# Nanobody variants against a bacterial DUF5615 domain-containing protein

Target sequence: MRVLLDENLPHDLARVIPGHAVSTVQGLGWAGTKNGALLKRAGGECDVFVTMDGNIEHQQDLVNLPFGVVVIGAASNRMADLQPVIPDLLQAIGGVGLGEVRRVGIPPKGRERFRTAR

Starting nanobody, numbered sequentially along the chain: QVQLQESGGGLVQPGGSLRLSCAASGFTLSDYTMGWVRQAPGEGREWVSAIFSVVDFNYYADSVKGRFTIARDNVKNTLYLLMDSLKSDDTAVYYCARLAGPFSLYLENVDYWGQGTQVTVSS

A model of the two together, with the target as the first chain:
């Protein structure tokens, strides 16, 4: 599949996503593009968009996108914090459907209660 | 047939202790990331603790860190939650959960739930 990595993800992440055509927002020259415009531009360039922005599904209408979205939860965007997530990430990339959002990893540290099962 | 059966809940005074158990059948518990999720009256479900299949550290919610300990017994195929220094805010139904992915603590990633065990901490 064609996988687009959001701009805040480290370059080295692309090297641990085998079996896919991986592009980055930076590599396409789209750095600094706001989420609404970014998702619109991505609609001919990828099958899966990968981001760490946990608010994206609350801010955007994702069900009508012509690609799937995978959201990574981790303490930081450093490879040491992303490394344990990689198996779940690869599974989500292979399985996410069009207009679907999947979340992998651990939500950022805090005292929050998650209300995702309402 | 995968099943998760919780036990060990009950009524306890503030400052007290409980040990919750989750007997697993139909799978090998150590092959999966397992956790405890609680639901207080009128609230959504929240993660309490998890023990991962792929890393050697455990997850604890900030509200329970230092008071609760997750453990497993691979011989008995049983998950535990050791709860110390209990507070009224810990009153909830506690669910044992098996995660579909090895490192994803989101409620949508739970593939099997137990029936829950009530913990009540009376003031």
């Amino acid at each position: 599949m064609r996988v687009l990595l959001d701009e805040n993800l480290p370059h080295d992440l692309a090297r641990v996503i085998p079996g896919h055509a991986v592009s980055t927002v930076q590599g396409l020259g789209w750095a600094g593009t706001k989420n609404g415009a970014l998702l619109k531009r991505a609609g001919g360039e990828c099958d899966v968009f990968v981001t760490m922005d946990g608010n994206i599904e609350h801010q955007q209408d994702l069900v009508n996108l012509p690609f799937g979205v995978v959201v990574i939860g981790a303490a930081s965007n450093r490879m040491a914090d992303l490394q344990p997530v990689i198996p779940d990430l690869l599974q989500a990339i292979g399985g996410v459907g069009l207009g679907e959002v999947r979340r992998v990893g651990i939500p950022p540290k805090g005292r929050e209660r998650f209300r995702t099962a309402r | 047939q995968v099943q998760l059966q919780e036990s060990g809940g009950g009524l306890v005074q503030p400052g007290g202790s409980l040990r919750l158990s989750c007997a697993a059948s139909g799978f090998t518990l150590s092959d999966y990331t397992m956790g405890w999720v609680r639901q207080a009256p009128g609230e959504g479900r929240e993660w309490v603790s998890a023990i991962f299949s792929v890393v050697d550290f455990n997850y604890y919610a900030d509200s329970v860190k230092g008071r609760f300990t997750i453990a497993r017994d691979n011989v008995k195929n049983t998950l535990y939650l050791l709860m110390d220094s209990l507070k009224s805010d810990d009153t909830a139904v506690y669910y044992c959960a098996r995660l579909a992915g090895p490192f994803s603590l989101y409620l949508e990633n739970v593939d099997y739930w137990g029936q829950g065990t009530q913990v009540t901490v009376s003031s």

All structures and binding effects here are computed, not measured.

## 1. F52Y

Q: F52, in the binder's CDR2, rests against target I106. Is binding preserved in the F52Y variant?

A: No, predicted binding is greatly reduced, and the starting design remains the parent. No reliable bound arrangement emerges. Tyrosine adds only a hydroxyl, which may be hard to accommodate beside a nonpolar isoleucine.

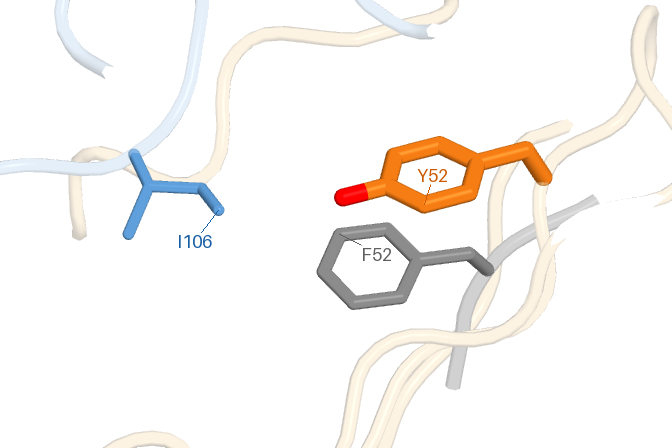
F52Y beside target I106, with the old side chain gray, the new one orange and the target blue. Only one of the repeated predictions is pictured each time, with dashes for its possible hydrogen bonds; the discussion ignores those that don't recur across predictions.

## 2. V55L

Q: Binder V55, also in CDR2, lies against P84 in a target helix. How does V55L affect the bound state?

A: The modelled bound state is strongly destabilised. The nanobody cannot be placed with confidence, perhaps because the longer leucine crowds a spot that suits valine.

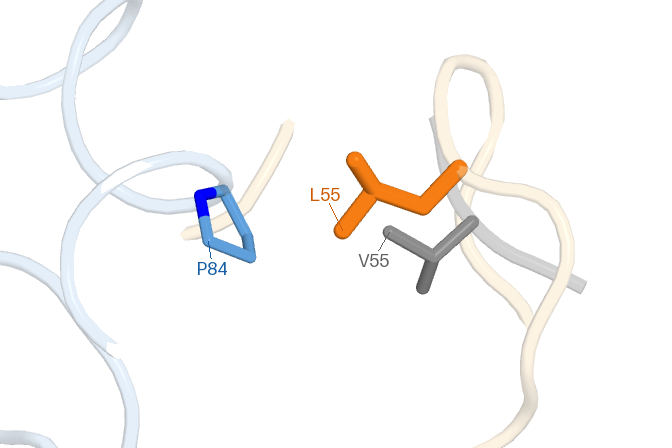
V55L beside target P84.

## 3. S104Q

Q: S104, in the binder's CDR3, hydrogen-bonds to target D88 and the backbone of target G105, and touches target V104. Could S104Q boost affinity?

A: No, it is predicted to reduce binding sharply. The complex becomes poorly defined. Glutamine is also polar, but probably too long to reproduce serine's close hydrogen bonds.

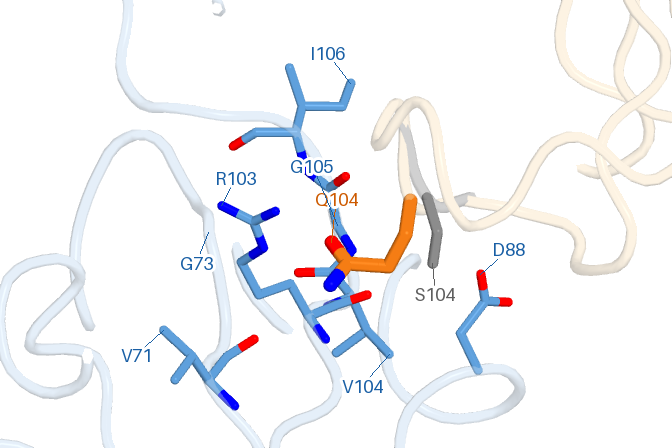
S104Q overlaid on the parent's pose, near target D88, V104 and G105.

## 4. V55L, G101T and F103Y

Q: Binder V55 meets target P84, and binder G101 grazes target D88. Binder F103 contacts target P84, V85 and I106, while its backbone hydrogen-bonds to target D88 and G105. Does binding survive V55L, G101T and F103Y together?

A: No, predicted binding falls steeply, with no convincing pose. V55L was damaging alone and could account for the loss, so the other substitutions cannot be judged here.

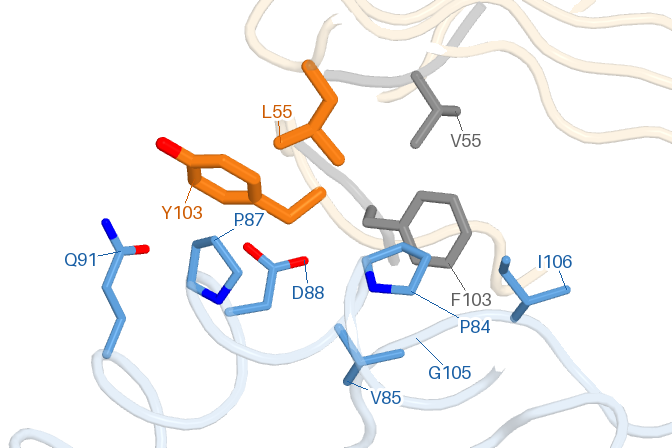
F103Y and V55L near target P84, V85, D88 and I106.

## 5. G101K, P102N and L105V

Q: In CDR3, G101 brushes target D88 and P102 presses against it. Binder L105 touches target I106 and shares a backbone hydrogen bond with target G105. What do G101K, P102N and L105V do to the bound state?

A: They greatly destabilise it in the prediction, leaving the new contacts uncertain. A β-branched valine might disturb the backbone pairing, or lysine might fit poorly, but no substitution is isolated.

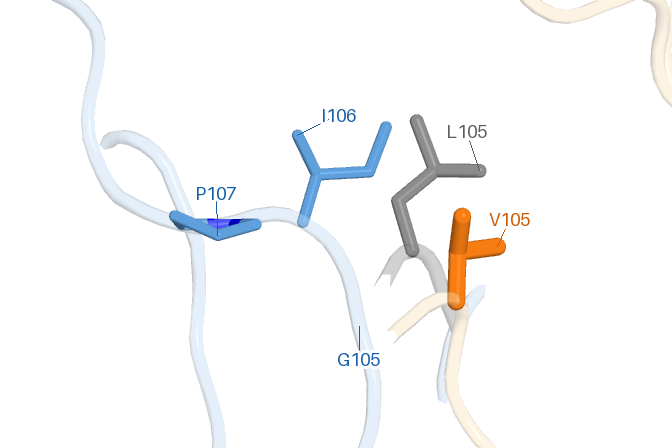
L105V overlaid on the parent's pose, near target G105, I106 and P107.

## 6. Y106E

Q: Binder Y106, in CDR3, lies across target R103, V104, G105 and P107, where a strand runs into a loop. Could Y106E strengthen binding?

A: No, binding is expected to be far weaker. No dependable interface appears. Although glutamate could in principle pair with target R103, it probably cannot replace the ring's broad packing surface.

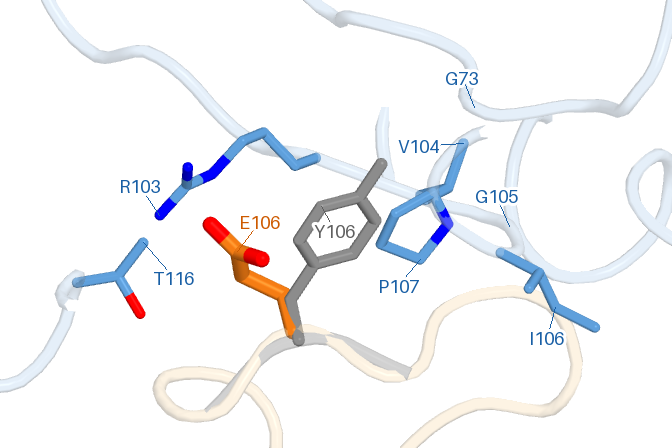
Y106E overlaid on the parent's pose, near target R103, V104, G105 and P107.

## 7. P102N

Q: Binder P102 sits against D88 in a target helix. Is binding preserved with P102N alone?

A: Preserved and improved, according to the prediction, and this variant becomes the parent. The backbone of binder N102 hydrogen-bonds to target D88. Proline lacks an amide hydrogen, so replacing it likely supplies a donor for the carboxylate. The loss in variant 5 therefore points to G101K, L105V or the combination.

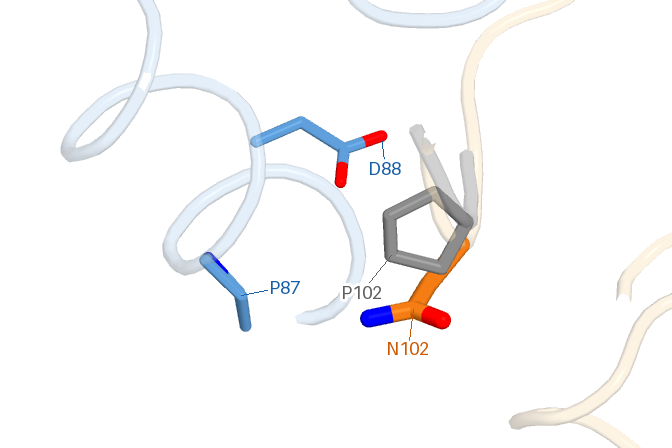
P102N beside target P87 and D88.

## 8. V55I

Q: In the new parent, binder V55 only skims target P84. How would you characterise the impact of V55I?

A: The computed bound state is severely destabilised and has no clear geometry. As with leucine, extra bulk may be responsible, though such a light contact does not explain so large a loss.

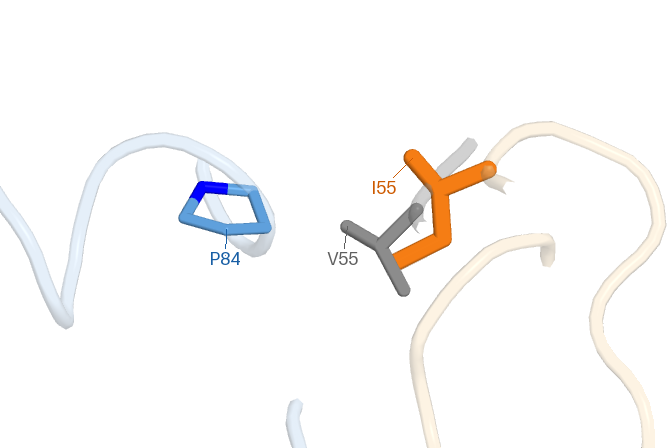
V55I beside target P84.

## 9. F103L

Q: Binder F103 nestles among target P84, V85 and I106, with backbone hydrogen bonds to target D88 and G105. Could F103L raise affinity?

A: No, predicted affinity drops a long way, and no trustworthy pose remains. Leucine is hydrophobic too, but probably cannot span this patch as a flat aromatic ring does.

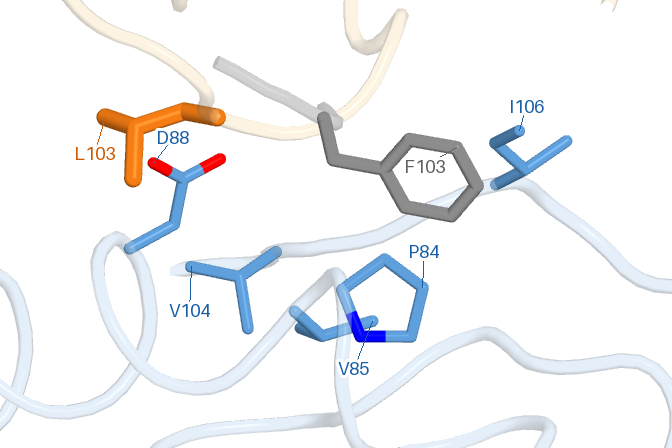
F103L overlaid on the parent's pose, near target P84, V85 and I106.

## 10. Y106N

Q: The ring of binder Y106 covers target R103, V104, G105 and P107. Does the Y106N variant retain binding?

A: No, modelled binding is much weaker, and the nanobody's placement is uncertain. Neutral asparagine fares like charged glutamate, suggesting that the shared problem is the missing ring.

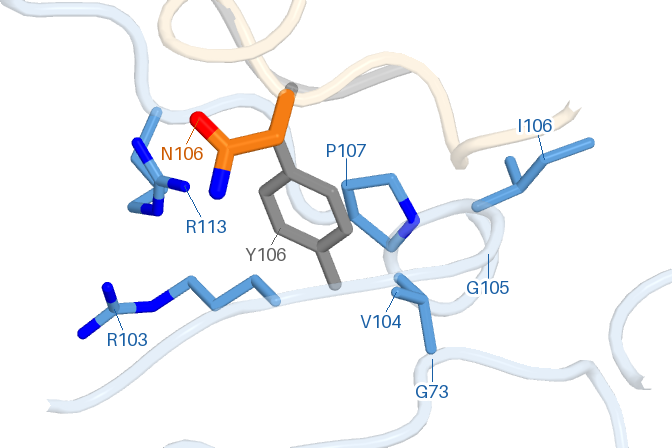
Y106N overlaid on the parent's pose, near target R103, V104, G105 and P107.

## 11. S104M, L107H and N109W

Q: Binder S104 hydrogen-bonds to target D88 and G105. Further along CDR3, L107 contacts target F114 and R115, and N109 grazes target R103. How do S104M, L107H and N109W affect the complex?

A: It is predicted to be far less stable, with no settled interface. Methionine removes serine's hydroxyl and adds length, a plausible cause given S104Q, but the other substitutions may contribute.

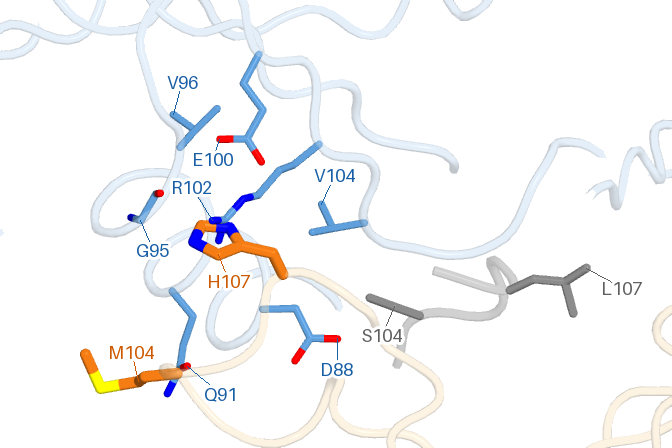
S104M and L107H overlaid on the parent's pose, with target D88, Q91, R102 and V104.

## 12. N109P

Q: Binder N109 makes only glancing contact with R103 on a target strand. Could N109P boost binding?

A: No, a large reduction is predicted, and no credible pose emerges. The lost contact seems too slight to explain this. Proline's rigid backbone may instead distort CDR3.

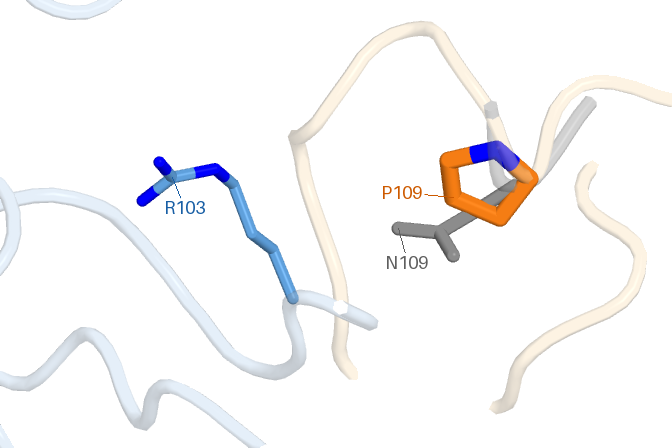
N109P beside target R103.

## 13. V55Y, N102Y and F103V

Q: Binder V55 brushes target P84, the backbone of binder N102 bonds to target D88, and binder F103 covers target P84, V85 and I106. Is binding maintained with V55Y, N102Y and F103V?

A: No, computed binding is far poorer, and new contacts cannot be assigned. Enlarging binder position 55 and removing the ring at 103 each hurt earlier, so either may be responsible. The effect of N102Y is unresolved.

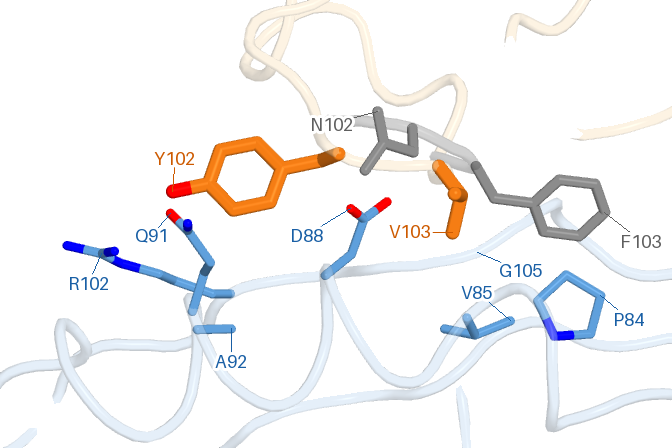
F103V and N102Y overlaid on the parent's pose, near target P84, V85, D88 and Q91.

## 14. G101L

Q: Binder G101, in CDR3, scarcely reaches target D88. What is the impact of G101L on the bound state?

A: The modelled bound state is stabilised, and G101L joins P102N in the parent. Binder L101 now rests against target D88. Leucine probably adds contact with the helix surface where glycine had no side chain to offer.

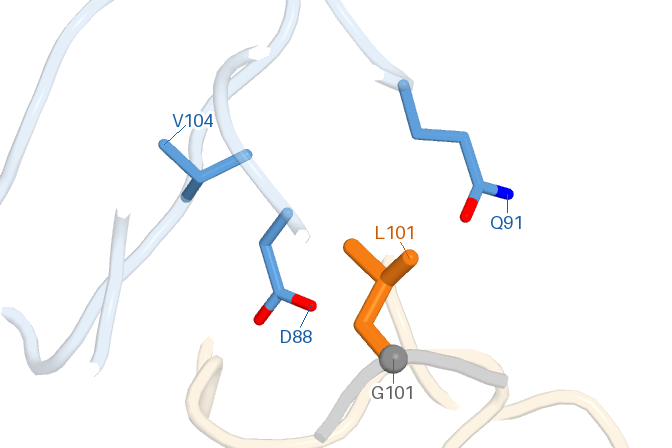
G101L near target D88, Q91 and V104.

## 15. L105W, Y106P and L107Y

Q: Binder L105 pairs with the backbone of target G105 and touches target I106. Binder Y106 covers target R103, V104, G105 and P107, while binder L107 now skims target T116. Could L105W, Y106P and L107Y improve affinity?

A: No, they are expected to lower it greatly. No well-defined complex results. Losing the ring at binder position 106 is a likely cause, and proline or the bulky tryptophan may also upset the backbone pairing.

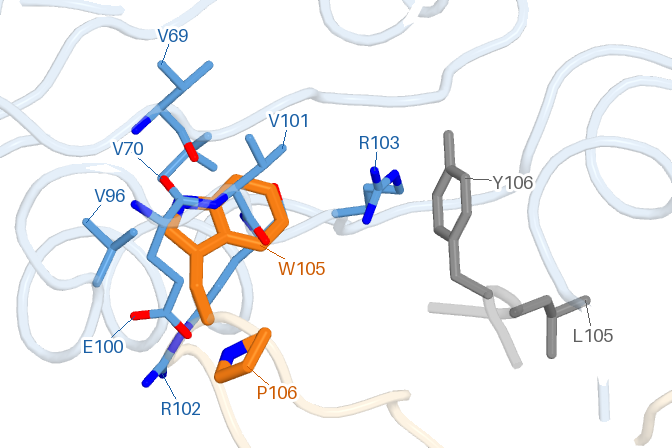
L105W and Y106P overlaid on the parent's pose, with target V101, R102 and R103.

## 16. A100S, F103Y and Y106F

Q: In CDR3, A100 has no lasting target contact, F103 meets target P84, V85 and I106, and Y106 spans target R103, V104, G105 and P107. Is binding preserved with A100S, F103Y and Y106F?

A: Predicted binding is preserved and improved, and all three substitutions are kept. Binder S100 still has no steady partner, and Y103 retains the earlier packing and backbone hydrogen bonds. Binder F106 keeps its contacts and adds target G73 and E112. Without a hydroxyl, that ring may settle more closely, but the gain cannot be credited to one substitution. F103Y, part of the weaker variant 4, is at least tolerated here.

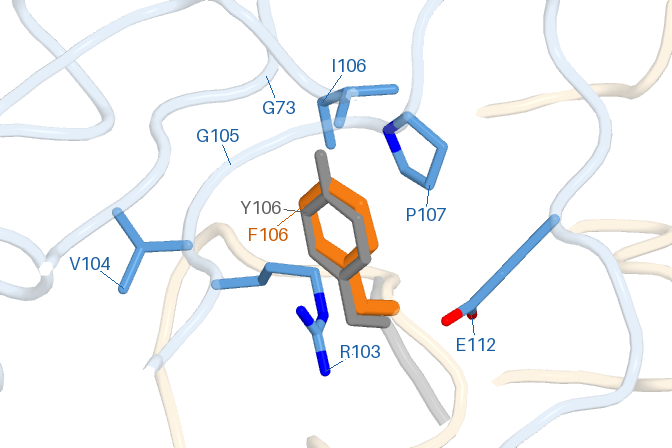
Y106F among target G73, R103, V104, G105, P107 and E112.

## The overall best design

Variant 16 ranks highest, with predicted binding far better than the start. It carries A100S, G101L, P102N, F103Y and Y106F, all in CDR3, and its interface is modelled with confidence.

Final sequence: QVQLQESGGGLVQPGGSLRLSCAASGFTLSDYTMGWVRQAPGEGREWVSAIFSVVDFNYYADSVKGRFTIARDNVKNTLYLLMDSLKSDDTAVYYCARLSLNYSLFLENVDYWGQGTQVTVSS

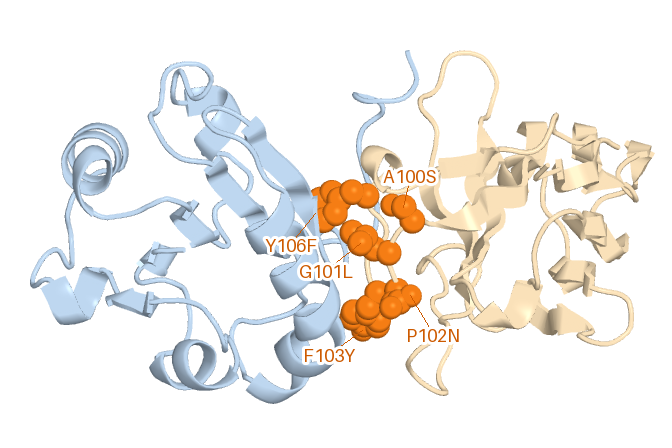
The final complex, with the target pale blue, the binder pale orange and side chains that differ from the start as orange spheres.

## What this target wants from a binder

The predictions favor a CDR3 that bridges the target's helix around D88 and its strand and loop from R103 to P107. Backbone hydrogen bonds are central: binder positions 102 to 104 engage target D88, while binder positions 103 and 105 pair with target G105. Asparagine is preferred over proline at binder position 102, and a small serine at 104. Leucine at binder position 101 adds packing against target D88 and Q91.

Aromatic rings are favored at binder position 103, against target P84, V85 and I106, and at binder position 106, across the strand and loop. Binder F52, Y59 and L105 supply further nonpolar surface around target I106. Binder E108 forms a salt bridge with target R103, although no variant tests its importance.

For predicted binding, avoid nonaromatic residues at binder positions 103 and 106, long side chains at 104, anything larger than valine at 55, tyrosine at 52 and proline at 109.